# Side-chain swaps in a nanobody against a Tepidicaulis Hpt protein

A histidine, the residue that Hpt domains use to relay phosphoryl groups, lay in the mostly helical site examined here. The target was an Hpt protein from Tepidicaulis, and the binder was a 114-residue nanobody. All structures and binding outcomes came from computation, not experiment.

Target: MAFVKGFGMKDMSIASEAEALAGLNGFSGEAGRPVDLVHLSRYTMGDRNLESELLGLFRQQARVYVSRMRDAESDQDWHRAAHSLKGSAKAVGAWAVASVCEEAESLGAGAQDARLKAIGEIEAQLDTATAYIDLLLAS

Starting nanobody: QVQLVETGGGLVQPGGSLRLSCTASGFTFGILLMTWYRQAPGKQRELVAVILRSNGRTNYTDSVRGRFTISRDNTKNMVYLQMNSLKPEDTAVYYCNVGGSDSWGQGTQVTVSS

Predicted starting complex, target first:
């Protein structure tokens, strides 16, 4: 009898509990999730298709900005790419990505070892966020 | 930093229309989405509409769906809000924003009154 739900206001969604459990299983290292879903839902107003499109666009755009950081020929190009990735990450609630981008954006060409380390840190946070996004979109 | 300038507000009768404009200037590269918010006196600022910059996909809060239309012009870094069938409860200061920005403009006042 699949249609008996919502009688009384105390019923709990099994899907909501499964989603919470999946989050705990996949991403426990930072008080929750690599993408702040509360923040994201404020922009999307709960529209899951819009959430999926925005997250997909973030993944695509992030790859472009990291490539531009690697290929930067001036401090301005480096700063613009890091700043742009920071802004995109903040828009979707990928706060850890935004944080490492903020630390990176003032690094000059004379700090090439620091730039390479920063790219590695950004890629690590992007991999974490991307894996989480893939889990969300597969569900 | 991005700078945001809202224009197009004014006094209008119930049932009327207004078109708001927002210019985003300064560093605007990497914007994923653009938004309109509003704040009525004594209330919290609320999201009204959102548009994805690259593909134009939109969404709206329920109270304005069907009456308001968000649009953008990526070449000018502008976002618009066409407001039709205006009601007194739409009275507020309207603000645009871009995703990832903590900067706000001064907003534009919309007053719907007979």
């Amino acid at each position: 009898m699949a249609f008996v739900k919502g009688f009384g206001m105390k019923d709990m969604s099994i899907a909501s509990e499964a989603e919470a459990l999946a989050g705990l299983n996949g991403f426990s290292g930072e008080a929750g999730r690599p993408v702040d879903l509360v923040h994201l839902s404020r922009y999307t107003m709960g529209d899951r298709n819009l959430e999926s499109e925005l997250l997909g666009l973030f993944r695509q755009q992030a790859r472009v900005y990291v490539s531009r950081m690697r290929d930067a020929e001036s401090d301005q190009d480096w700063h613009r790419a890091a700043h742009s990735l920071k802004g995109s990450a903040k828009a979707v609630g990928a706060w850890a990505v935004a944080s490492v981008c903020e630390e990176a954006e003032s690094l000059g060409a004379g700090a090439q070892d620091a730039r390479l380390k920063a790219i590695g840190e950004i890629e690590a946070q992007l991999d974490t966020a991307t894996a989480y996004i893939d889990l969300l979109l597969a569900s | 930093q991005v700078q945001l300038v809202e224009t197009g507000g004014g006094l209008v009768q119930p049932g009327g229309s207004l078109r708001l404009s927002c210019t985003a200037s300064g560093f605007t590269f990497g914007i994923l989405l653009m938004t309109w918010y509003r704040q009525a006196p004594g209330k919290q600022r609320e999201l009204v509409a959102v548009i994805l910059r690259s593909n134009g996909r939109t969404n709206y809060t329920d109270s304005v769906r069907g009456r308001f239309t968000i649009s953008r012009d990526n070449t000018k870094n502008m976002v618009y809000l066409q407001m039709n069938s205006l009601k007194p409860e739409d009275t507020a200061v309207y603000y645009c924003n871009v995703g990832g920005s903590d900067s706000w403009g001064q907003g534009t006042q919309v007053t719907v009154s007979s």

Numbering is sequential along each chain, not by an antibody scheme. Initially, the binder's CDR1 lay against target residues including Y43, L54, S88 and the histidine H83, while CDR2 met L50 and E53, and CDR3 reached K90. Each trial was built on and compared with the best design so far, the incumbent.

## Trial 1: F29S and V50I

Swapping F29S and V50I together produced a predicted gain in binding. In CDR1, F29 had rested against target Y65, R68 and S84, whereas serine hydrogen-bonded to S84. In CDR2, V50 had only grazed target Y43, M45 and L50, while the larger isoleucine packed against Y43. Either change could have helped, and both were carried forward.

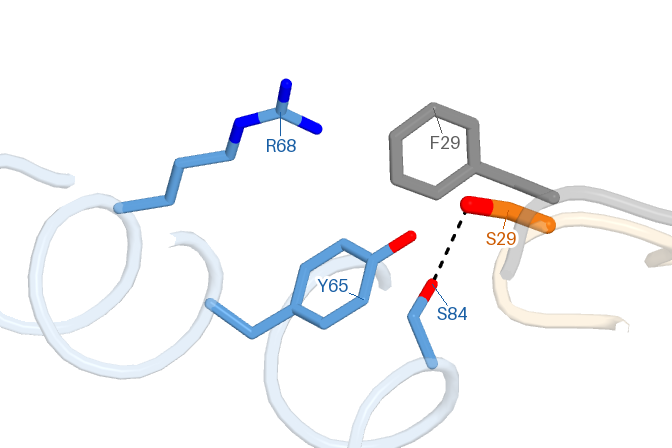
F29S beside target Y65, R68 and S84, with the old side chain gray, the new one orange and target residues blue. In every panel, a dashed line is a polar contact in that particular model; the text goes by what most predictions agree on, which may be fewer bonds.

## Trial 2: F27S

Adding F27S made no clear difference to predicted binding. This CDR1 phenylalanine had covered target R80 and H83, and serine retained only H83. The ring therefore seemed dispensable, but without a gain the incumbent stayed.

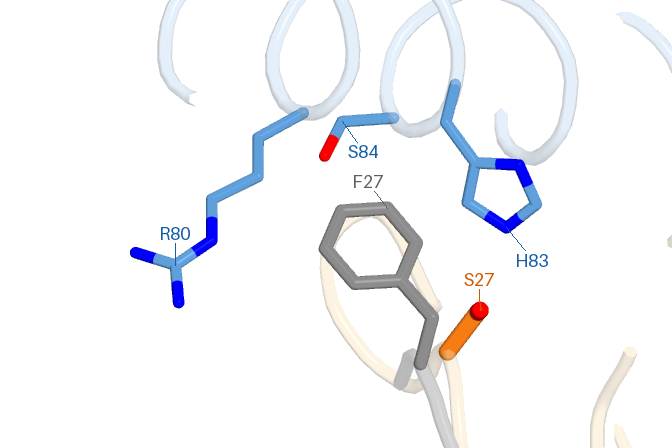
F27S near target R80, H83 and S84.

## Trial 3: G100A

The G100A variant was predicted to associate far less readily and was dropped. In CDR3, G100 had skimmed target Y43, G87, K90 and A91, and alanine packed against K90. The added methyl may have crowded a close approach or restricted a backbone shape open to glycine.

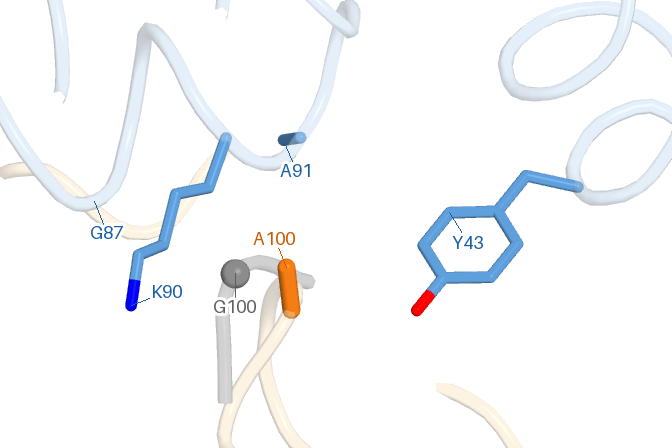
G100A with target Y43, G87, K90 and A91.

## Trial 4: L32K and R57L

Combining L32K and R57L caused a large loss in modelled binding, and neither was kept. In CDR1, L32 had nestled against target L54, F58 and S88. In CDR2, R57 had formed salt bridges with target D47 and E53 and touched L50. The variant could not be placed reliably. A charge in a hydrophobic patch and the loss of ion pairs were both plausible causes.

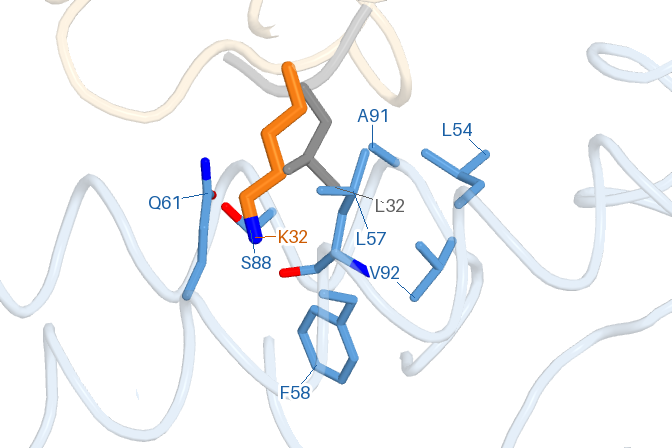
L32K, laid onto the earlier design's pose, among target L54, L57, F58, Q61 and S88.

## Trial 5: S54E

S54E tightened predicted binding and entered the incumbent. The CDR2 serine had hardly reached target L57, whereas glutamate packed against it. No salt bridge appeared, so the benefit probably came from the longer side chain's reach.

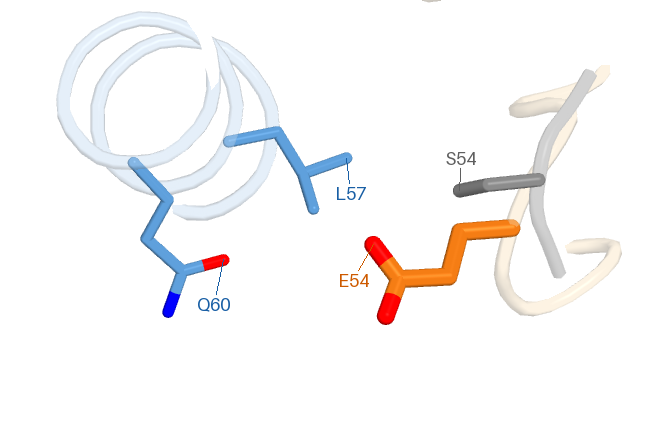
S54E near target L57 and Q60.

## Trial 6: G99Y

The G99Y variant associated far less readily in the model and was set aside. G99, in CDR3, had brushed target Y43, G87 and A91. Tyrosine packed against H39, Y43, K90 and A91, and hydrogen-bonded to H39 and the K90 backbone. These added contacts did not explain the loss, though the bulk may have strained the loop.

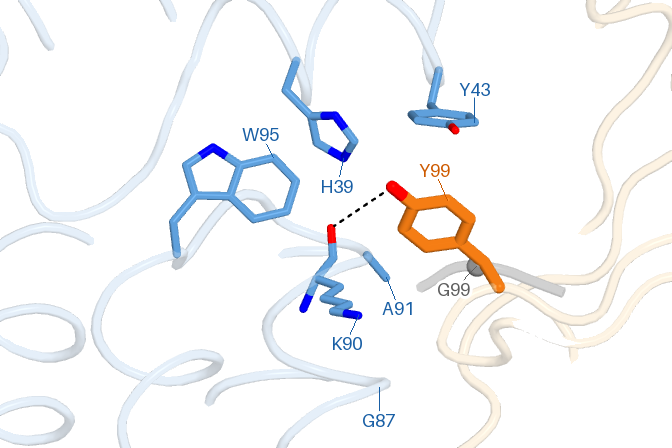
G99Y with target H39, Y43, K90 and A91.

## Trial 7: L33Q

For L33Q, the result was a steep loss in predicted binding, leaving the incumbent unchanged. In CDR1, L33 had spanned target Y43 and L54. Glutamine kept only L54, and the binder's L32 lost contact with target L57. A polar amide apparently suited this hydrophobic surface poorly.

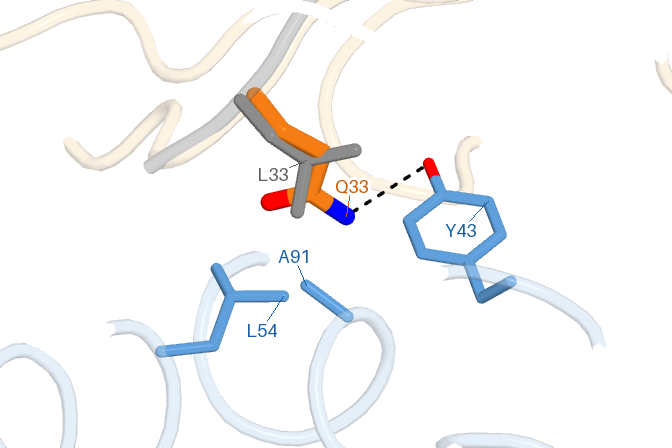
L33Q beside target Y43, L54 and A91.

## Trial 8: G99L

Adding G99L weakened predicted binding, and the swap was discarded. Leucine replaced glycine's glancing contacts with packing against target A91, while the binder's L32 again left target L57. The loss was smaller than with tyrosine, consistent with a cost that grew with bulk.

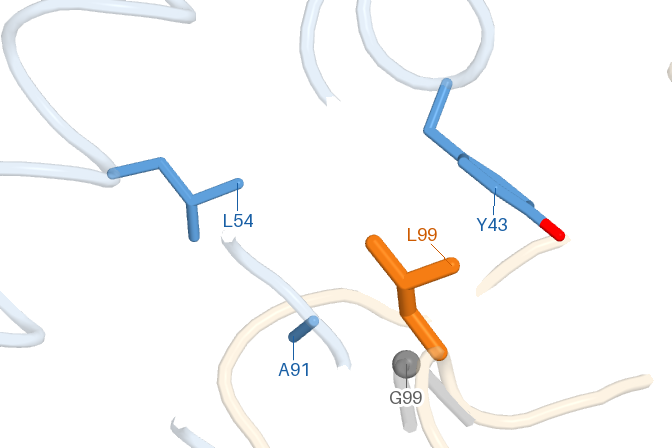
G99L with target Y43, L54 and A91.

## Trial 9: S29I and L52N

With S29I and L52N, the nanobody was expected to associate much less readily, so neither was retained. S29's hydrogen bonds to target S84 gave way to a backbone bond to Y65. In CDR2, L52 had packed against target L50, E53 and L54, whereas asparagine only hydrogen-bonded to E53. The binder's F27 also left target R80 and H83, suggesting that CDR1 had shifted. The two swaps' effects could not be separated.

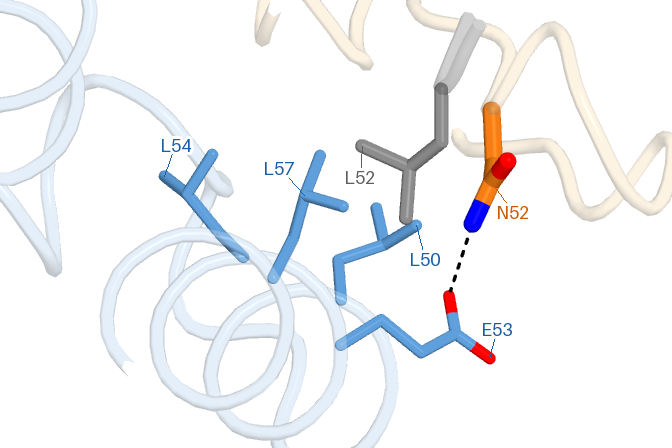
L52N among target L50, E53, L54 and L57.

## Trial 10: L32F

L32F brought a large drop in computed binding and was not adopted. Phenylalanine touched the same target residues as leucine, namely L54, L57, F58, Q61 and S88. The contacts thus offered no explanation, although a flat, rigid ring may have fitted this space less well.

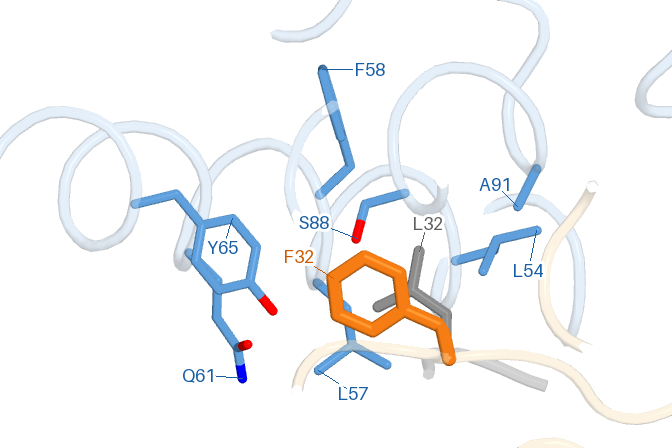
L32F among target L54, L57, F58, Q61 and S88.

## Trial 11: S29D and L52A

Adding S29D and L52A made predicted binding much weaker, and the incumbent stood. Aspartate kept the backbone hydrogen bond to target S84 but lost serine's second bond. Alanine gave up leucine's packing against target L50, E53 and L54, scarcely reaching L50. As in trial 9, both positions changed, so either could have been responsible.

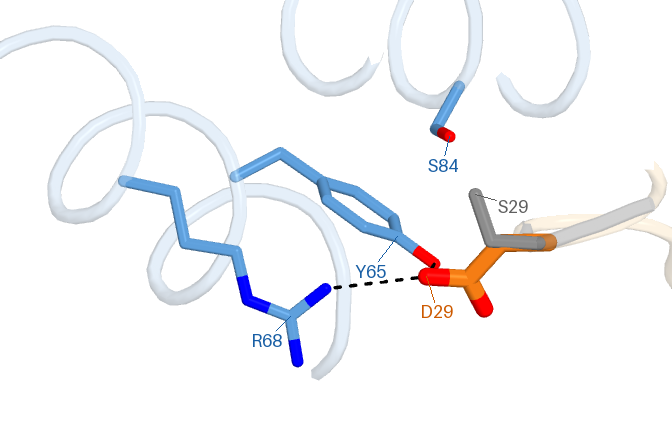
S29D near target Y65, R68 and S84.

## Trial 12: I50V and D102S

The variant carrying I50V and D102S was predicted to associate more readily and became the incumbent. Restoring valine loosened the packing against target Y43. In CDR3, D102 had formed a salt bridge with target K90, whereas serine made no lasting contact. Meanwhile, the binder's G100 gained a backbone hydrogen bond to target Y43. CDR3 may have settled differently, but neither swap could be credited alone.

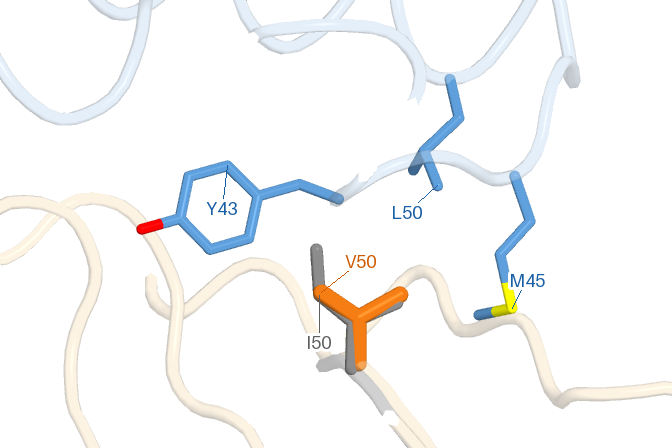
I50V beside target Y43, M45 and L50.

## Trial 13: G30S and G99L

Pairing G30S with G99L gave a loss in predicted binding, and both were dropped. In CDR1, G30 had made backbone hydrogen bonds to target Y65 and S88. Serine kept only the S88 bond and packed against Y65 and S84. L99 pressed against target Y43 and A91, while the binder's L33 left target L54. G99L alone had already been unfavorable, so the serine's share was uncertain.

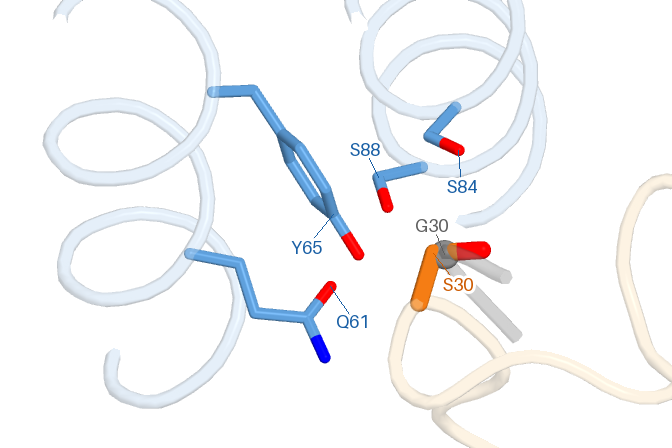
G30S with target Q61, Y65, S84 and S88, in the variant also carrying G99L.

## Trial 14: G30S and G100S

Adding G30S and G100S sharply weakened modelled binding, and neither was carried forward. S30 again kept the bond to target S88 but not Y65, and touched S84. S100 lost glycine's backbone bond to target Y43, although the binder's S29 and G99 now bonded to Y65 and Y43, respectively. The result echoed G100A, hinting that position 100 tolerated side chains poorly, but G30S may have contributed.

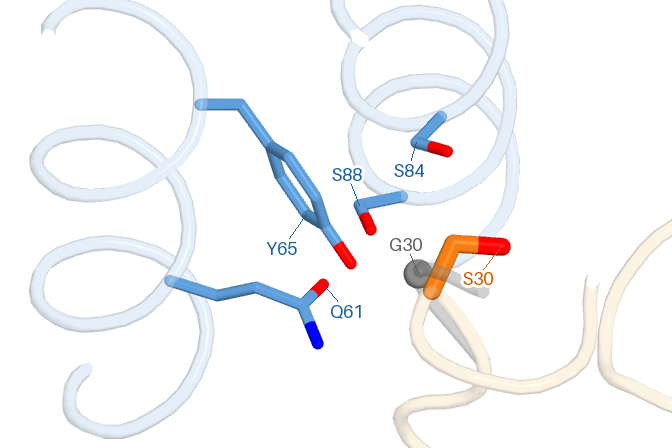
G30S with target Q61, Y65, S84 and S88, in the variant also carrying G100S.

## Trial 15: L33F

The L33F variant was predicted to associate more readily and replaced the incumbent. Phenylalanine kept leucine's contacts with target Y43 and L54 and extended to A91. Broader hydrophobic coverage apparently outweighed the loss of the binder's L32 contact with target L54, and of its T35 contact and G100 hydrogen bond with target Y43.

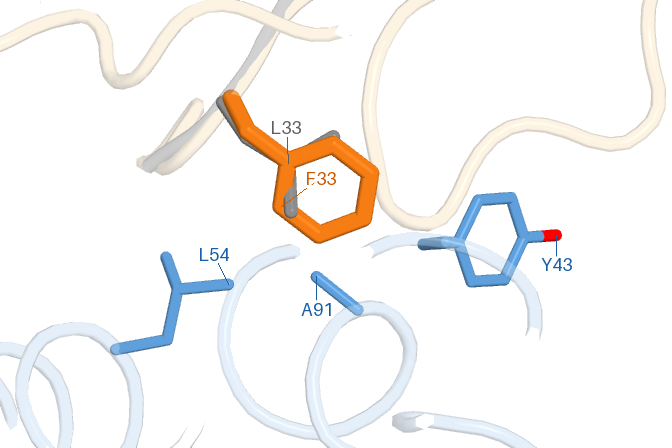
L33F beside target Y43, L54 and A91.

## The final design and the target's preferences

The best design carried F29S, L33F, S54E and D102S, with position 50 back at valine. Its interface was confidently modelled, and its predicted binding far exceeded that of the start.

Final nanobody: QVQLVETGGGLVQPGGSLRLSCTASGFTSGILFMTWYRQAPGKQRELVAVILRENGRTNYTDSVRGRFTISRDNTKNMVYLQMNSLKPEDTAVYYCNVGGSSSWGQGTQVTVSS

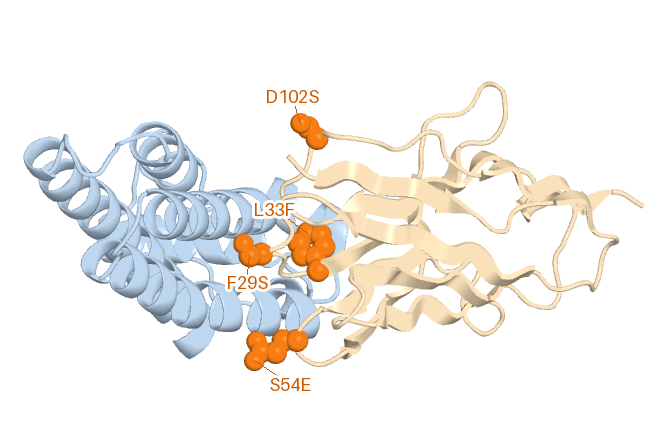
The final complex, with the target pale blue, the binder pale orange and side chains that differ from the start as orange spheres.

The predictions favored a hydrophobic center in CDR1, with leucine at binder position 32 against target L57, F58, Q61 and S88, and phenylalanine at 33 across target Y43, L54 and A91. In CDR2, they favored glutamate at 54, reaching target L57. Evidence from paired swaps also supported S29 and G30 for hydrogen bonds to target S84, Y65 and S88, L52 for packing against target L50 and L54, and R57 for its salt bridge with target E53. The binder's L47, N55 and N59 made further contacts but went untested, while its F27 ring and D102 salt bridge appeared dispensable.

The predictions argued against phenylalanine at binder position 32, polar glutamine at 33, and replacing glycine at 99 or 100, even when the new side chain added contacts.